# A helical minibinder against a Streptomyces peptidoglycan binding-like domain

A protein surface built from helices and loops presents a mixed chemical problem. A binder has to cover nonpolar groups closely enough to exclude water, while compensating any polar group that loses its water in the process. Here that surface belongs to a peptidoglycan binding-like domain-containing protein from Streptomyces, and the binder is a helical miniprotein of 94 residues.

Target sequence: MRFNPTALKAAAVATLAAATLGGALAAPASAAPGVPTISVGSKSTHGVWCVQKAVNNWAERTGHGRPLGEDGVFGAGTKAWVVKFQVASGLNNDGKVGPQTGKSILDNAGGYRNYCWTYVPSPN

Starting binder sequence: MSERARELVEEFARILEEMVDMPEEEQRERLERIKEIARREGLEKFKEAMKEVGRRLNRKLDEVGKEDPEKKERIGRVLFKFVDVYEEVLRELQ

The predicted pose of the binder on its target:
């Protein structure tokens, strides 16, 4: 699978997230209420990047490489892979990242979980 | 979940778990069996059962962890085939 991660300005943020408090993070509470659903055309570039990052992490874990560009643009390709992620996770598979899908996204964000927590909807 | 959907969850989970350690030829036969069951039972029961099956496969993938990368990879391939079968059934029966 060949998806070049697009060099987003969020890639510099990925470096900062990798320095995440040395892994000594407090157990995080539920994500902040009011983070909007992320879907096709979403302007939340950081949230879309987090979705793409987590879906790629999941795809890689299942042997399918990193299929999405991590460019912060939620297009048809990102939607198709969110649907696959939702099916595999036992979620409603509408291609939209609401709170339930967002929880699974954060669980797949790896070292970027704390960075993504503010940008991805999740249950309170 | 209905008693029938619960029976389907167990049947589909067994099929998919068996596939983890099978050659790909035998996996194809198992995937066809899943599709046959979906045609017989109907789309609504299929979707209900497969949602729970997806959760079980993900838990299994997480449980294997780093200690057995070959088994983790096999489970991942089965999970992806599960996704493909689900999408195929939706296209056929919708």

None of these binders has been made or assayed; all structures and binding effects are predictions. At each step, a script makes one swap in the current lead, the best design so far, and the variant is judged against that lead.

## The binder's third and fourth helices

Swapping asparagine 58 to glutamate, in helix 3 of the starting design, is disfavored by the calculation. A neutral amide becomes a longer, negatively charged side chain. Neither design can be placed reliably on the target, so no contact explains the loss.

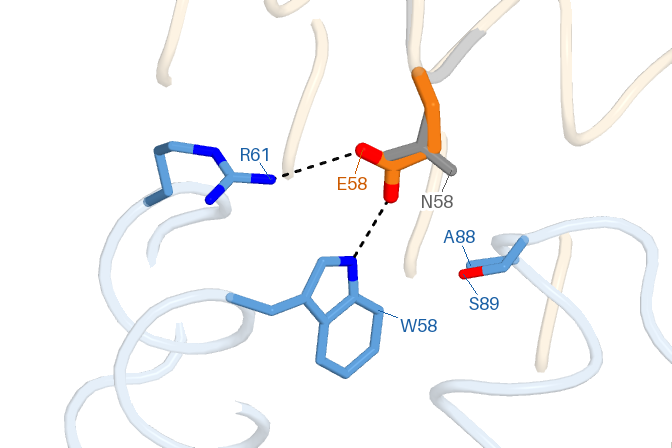
Binder asparagine 58 (gray) to glutamate (orange), with the old binder superposed on the new pose and target Trp58, Arg61, Ala88 and Ser89 in blue. Here and below, any dashes link polar atoms that lie close in one sampled model; the text goes by what most predictions agree on, which may be fewer bonds.

Changing aspartate 62 to leucine leaves the prediction essentially unchanged. Helix 3 trades a charge for a nonpolar branch, but the binding mode remains uncertain, and the starting design stays the current lead.

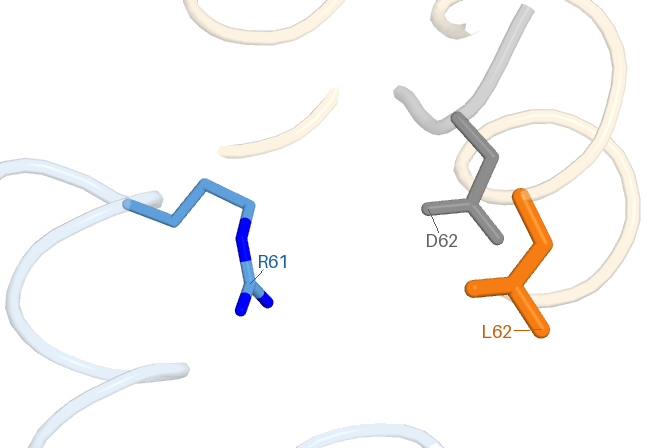
Binder aspartate 62 to leucine, shown with target Arg61.

In helix 4, phenylalanine 80 to threonine is predicted to destabilize the complex. Threonine offers less nonpolar surface and suits a helix less well, although without a dependable pose for either design these are only possible causes.

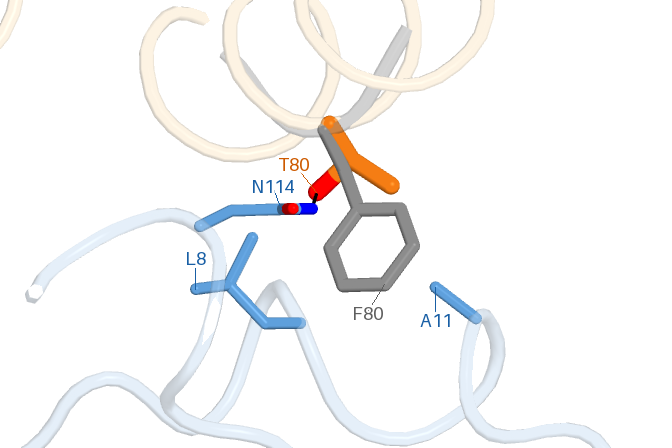
Binder phenylalanine 80 to threonine, with the old binder superposed on the new pose and target Leu8, Ala11 and Asn114 drawn.

The calculation disfavors leucine 90 to tyrosine, farther along the same helix. The binder's position is unresolved with either side chain, which leaves the result without a structural explanation.

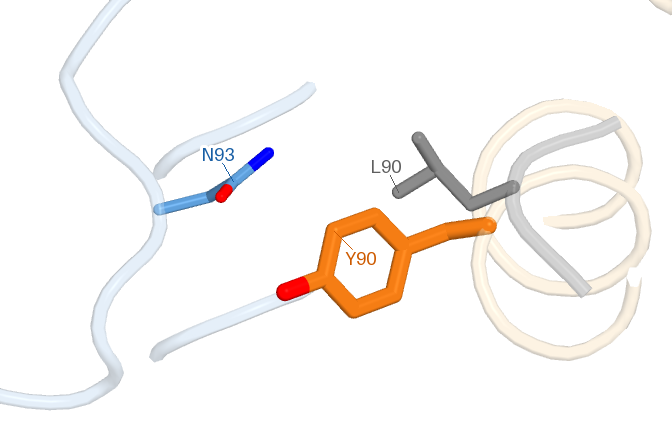
Binder leucine 90 to tyrosine, shown with target Asn93.

Swapping phenylalanine 80 to tryptophan is predicted to stabilize the complex greatly. Where the starting design has no settled position, this variant adopts a well-defined one. Its Trp80 lies against target Trp58, Thr62, His64, Trp81 and Lys84, and forms hydrogen bonds with Thr62 and His64. The indole probably suits this partly aromatic, partly polar pocket because it combines a broad ring face with an NH group that phenylalanine lacks. The variant becomes the current lead.

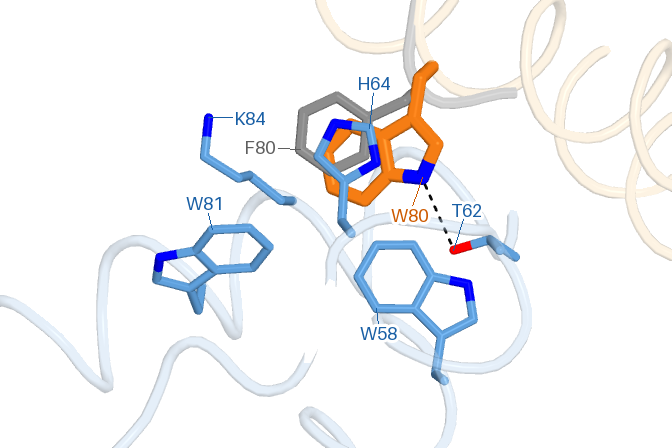
Binder phenylalanine 80 to tryptophan, among target Trp58, Thr62, His64, Trp81 and Lys84.

## The target's loop around Gly90

In helix 3, lysine 51 to leucine is disfavored by the calculation. Binder Lys51 donates a hydrogen bond to target Asn92, whereas leucine rests against target Gly90 and Leu91. The nonpolar contact apparently does not repay the lost polar one, and lysine is retained.

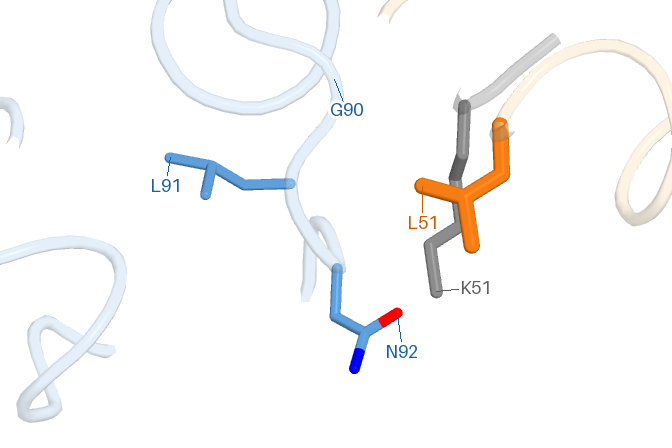
Binder lysine 51 to leucine, beside target Gly90, Leu91 and Asn92.

Changing lysine 51 to glutamate is predicted to destabilize the complex severely. A carboxylate cannot replace lysine as a donor to target Asn92, and the binder no longer has a reliable placement. The reversed charge may also contribute.

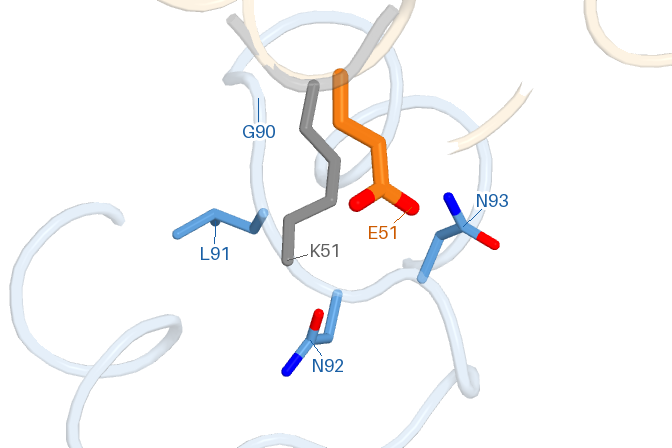
Binder lysine 51 to glutamate, superposed on the earlier design's pose, with target Gly90, Leu91, Asn92 and Asn93.

One helical turn away, glycine 54 to tyrosine is strongly disfavored by the calculation. Binder Gly54 only grazes target Val87, Ala88, Ser89 and Gly90, where a helix runs into the loop. With tyrosine the pose becomes uncertain, suggesting that the chains approach too closely here to admit a ring.

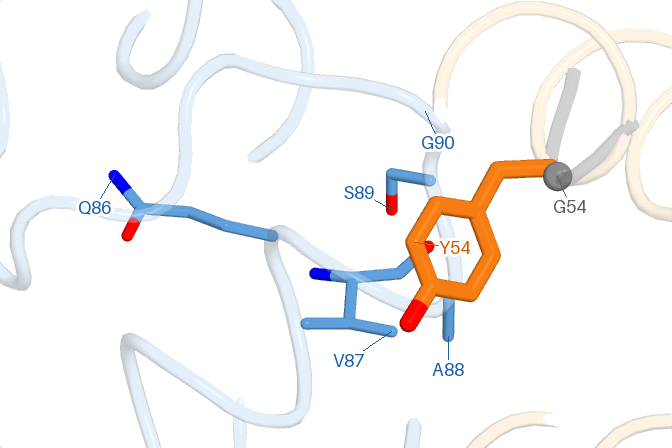
Binder glycine 54 to tyrosine, superposed on the earlier design's pose, with target Gln86 through Gly90.

## The aromatic face of binder helix 4

The calculation heavily disfavors tryptophan 80 to tyrosine. The defined arrangement around target Trp58, Thr62 and His64 gives way to an unresolved one. Tyrosine is also aromatic and can donate a hydrogen bond, so the pocket seems to need the particular size and donor geometry of indole.

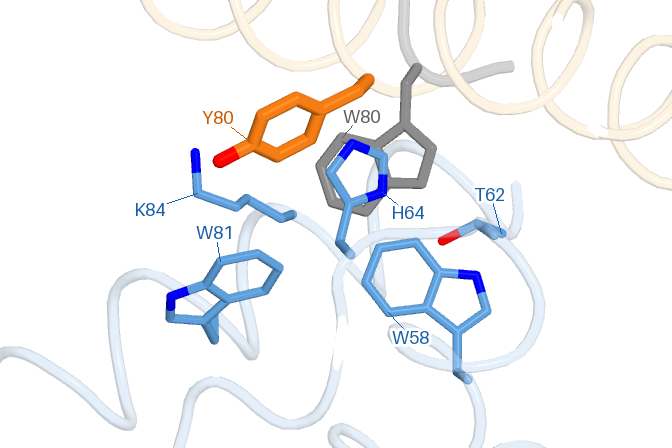
Binder tryptophan 80 to tyrosine, shown with target Trp58, Thr62, His64, Trp81 and Lys84.

Swapping tryptophan 80 to serine is predicted to destabilize the complex greatly. No trustworthy pose remains. A short hydroxyl side chain presumably can neither cover the target's tryptophans nor reach the indole's polar partners, and the current lead keeps Trp80.

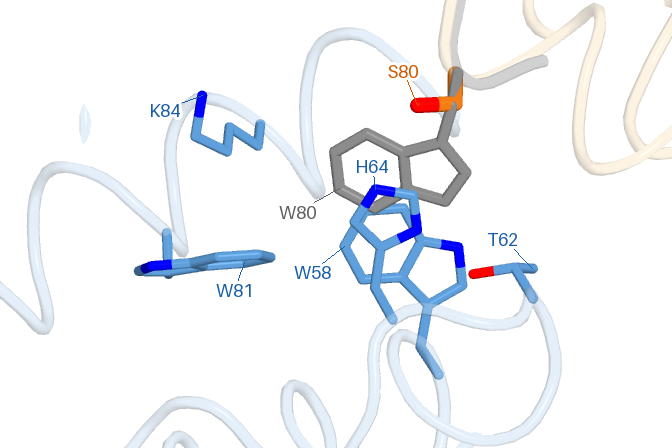
Binder tryptophan 80 to serine, superposed on the earlier design's pose, with target Trp58, Thr62, His64, Trp81 and Lys84.

Changing tyrosine 86 to leucine is sharply disfavored by the calculation. Binder Tyr86 leans on target Val87 and hydrogen-bonds to target Asn93, while the leucine variant cannot be positioned with confidence. Nonpolar character alone appears insufficient, though this step does not separate the ring's role from the hydroxyl's.

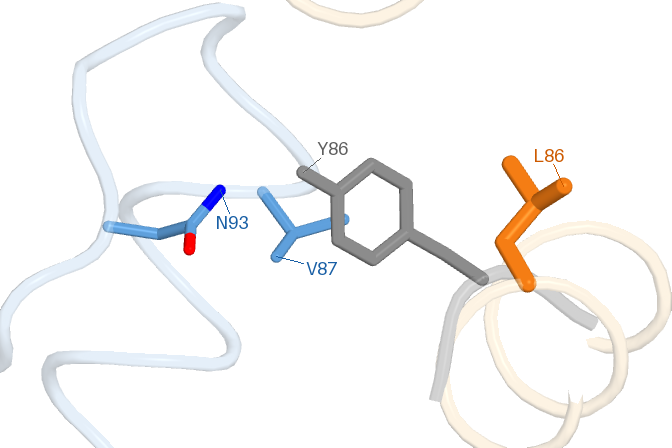
Binder tyrosine 86 to leucine, superposed on the earlier design's pose, with target Val87 and Asn93.

## The polar flanks of the site

On helix 3, lysine 51 to tryptophan is predicted to destabilize the complex by a wide margin. The amine that bonds to target Asn92 is removed, and the binding mode becomes indeterminate. Indole carries a donor too, but its rigid bulk is probably a poor substitute for lysine's flexible reach.

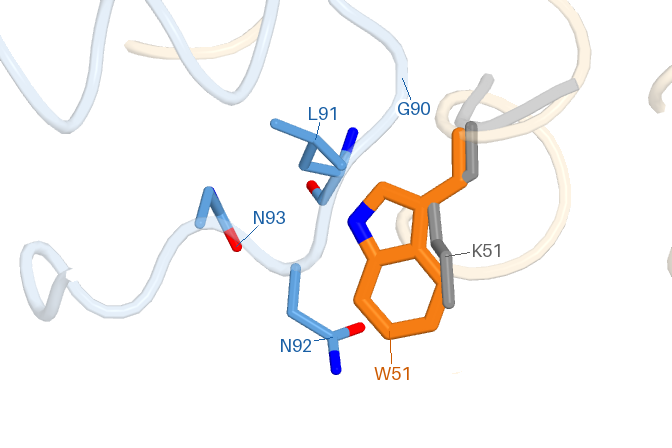
Binder lysine 51 to tryptophan, shown with target Gly90, Leu91, Asn92 and Asn93.

In helix 4, lysine 72 to aspartate is strongly disfavored by the calculation. Binder Lys72 merely brushes target Arg61, yet the variant loses its defined pose. That faint contact does not explain the effect, especially as aspartate might be expected to attract arginine. A disturbance within the binder is one possibility.

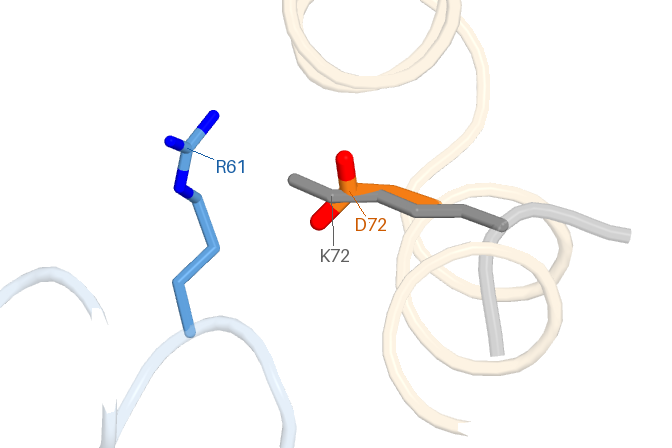
Binder lysine 72 to aspartate, shown with target Arg61.

Swapping lysine 51 to proline is predicted to destabilize the complex severely. The hydrogen bond to target Asn92 is replaced by a glancing contact with target Gly90. Proline also lacks a backbone NH and may distort helix 3, which could explain why it fares worse than leucine.

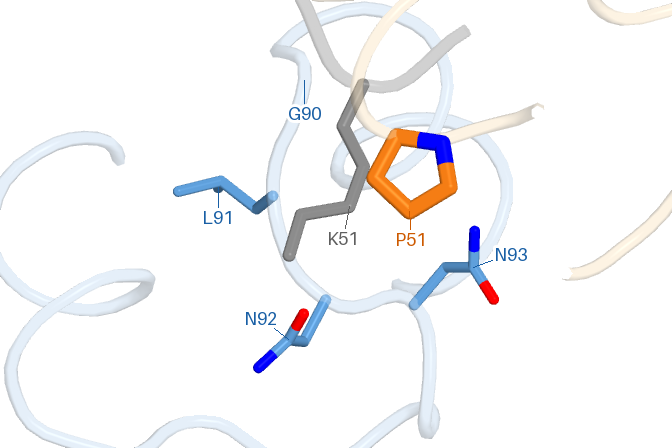
Binder lysine 51 to proline, shown with target Gly90, Leu91, Asn92 and Asn93.

The calculation strongly disfavors tyrosine 86 to aspartate. The contacts with target Val87 and Asn93 give way to an uncertain placement. Since both a nonpolar and a charged replacement fare badly, the position seems to need tyrosine's length and ring surface. The current lead still differs from the start only by Trp80.

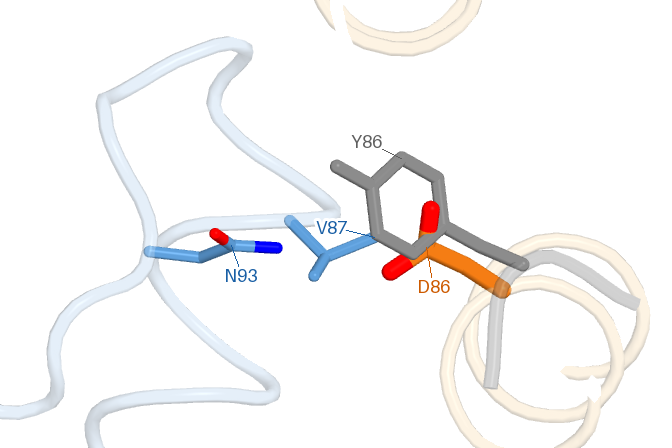
Binder tyrosine 86 to aspartate, shown with target Val87 and Asn93.

## The target surface from Lys84 to Asn93

Changing glycine 54 to alanine is favored by the calculation. Like glycine, alanine only skims target Val87 through Gly90, so new contacts do not account for the gain. A methyl group may steady helix 3 while fitting a gap too narrow for tyrosine. Ala54 joins Trp80 in the current lead.

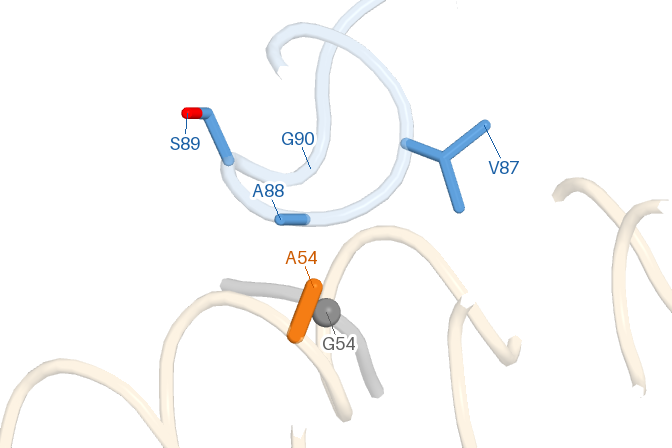
Binder glycine 54 to alanine, opposite target Val87, Ala88, Ser89 and Gly90.

Swapping leucine 90 to glutamate is predicted to stabilize the complex. Leucine makes marginal contact with target Asn93, whereas glutamate forms a hydrogen bond with it. A flexible acceptor plausibly matches this loop amide better than a hydrocarbon or a bulky phenol, although tyrosine was tried only in the starting design. Glu90 is carried forward.

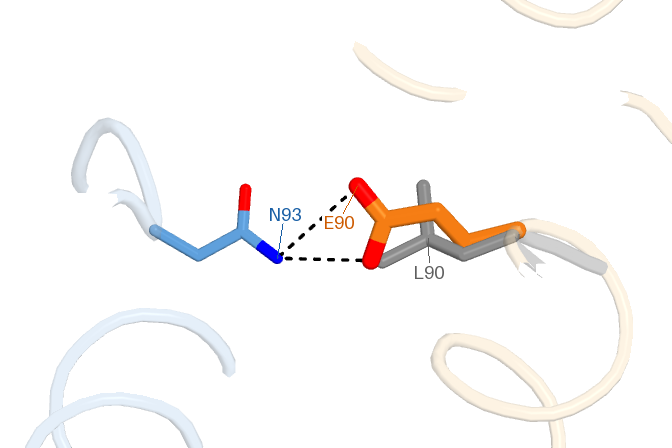
Binder leucine 90 to glutamate, beside target Asn93.

In helix 4, valine 83 to isoleucine is about neutral in the calculation. Binder Val83 sits against target Lys84, Val87 and Ala88, and isoleucine keeps these neighbors while also reaching target Trp58. The added contact brings no clear benefit, so valine stays.

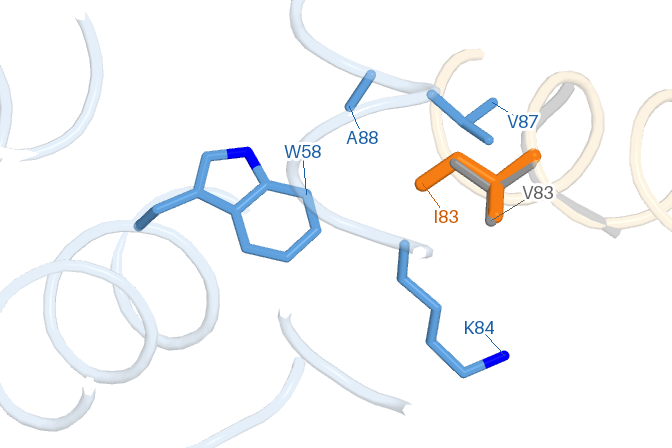
Binder valine 83 to isoleucine, shown with target Trp58, Lys84, Val87 and Ala88.

Changing arginine 55 to lysine makes little difference to the predicted stability. Binder Arg55 hydrogen-bonds to the backbone of target Gly90, while lysine only lightly meets target Ser89 and Gly90. That bond may be worth little in competition with water. The current lead keeps arginine.

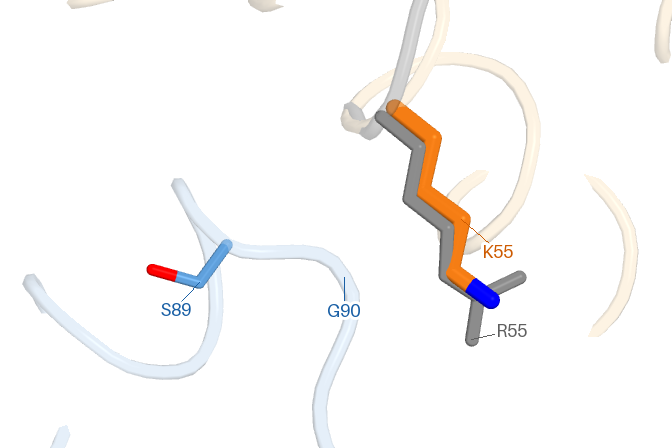
Binder arginine 55 to lysine, near target Ser89 and Gly90.

## The assembled interface

The best design overall combines phenylalanine 80 to tryptophan, glycine 54 to alanine and leucine 90 to glutamate. The calculation favors it greatly over the start and models its interface with confidence.

Final binder sequence: MSERARELVEEFARILEEMVDMPEEEQRERLERIKEIARREGLEKFKEAMKEVARRLNRKLDEVGKEDPEKKERIGRVLWKFVDVYEEVERELQ

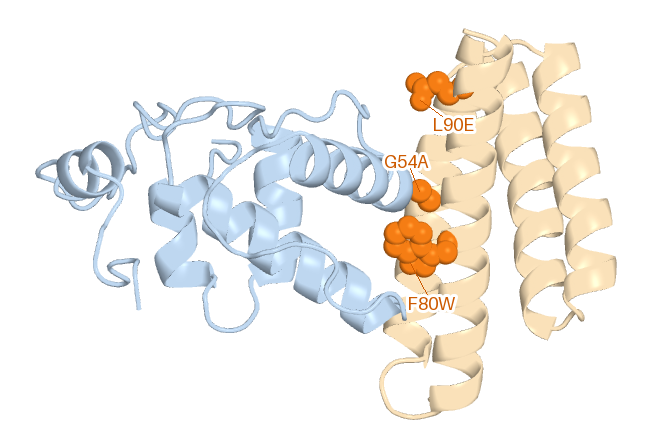
The whole final complex, with the target pale blue, the binder pale orange and the side chains that differ from the start as orange spheres.

Above all, the predictions favor tryptophan at binder position 80, set against target Trp58, Trp81 and Lys84 and hydrogen-bonded to Thr62 and His64. Nearby, binder Leu79, Phe82, Val83 and Tyr86 form a largely nonpolar cover over target Val87 and Ala88. Position 83 accepts valine or isoleucine. Position 86 prefers tyrosine to the alternatives tried, although in the final model it retains only its contact with target Val87.

Polar side chains complete the modelled interface. The predictions favor a flexible donor, lysine, at position 51 for target Asn92, and an acceptor, glutamate, at position 90 for target Asn93. Binder Arg55 and Asn58 bond to the backbone of target Gly90 and Ala88, respectively, though lysine serves about equally at 55. Binder Glu87 forms a salt bridge with target Lys84, whose contribution no step isolates. Position 54 is best kept small, with alanine preferred to glycine.

The predictions argue against smaller side chains at binder position 80, a bulky ring at 54, leucine or aspartate at 86, aspartate at 72, and nonpolar, acidic or helix-breaking replacements for Lys51.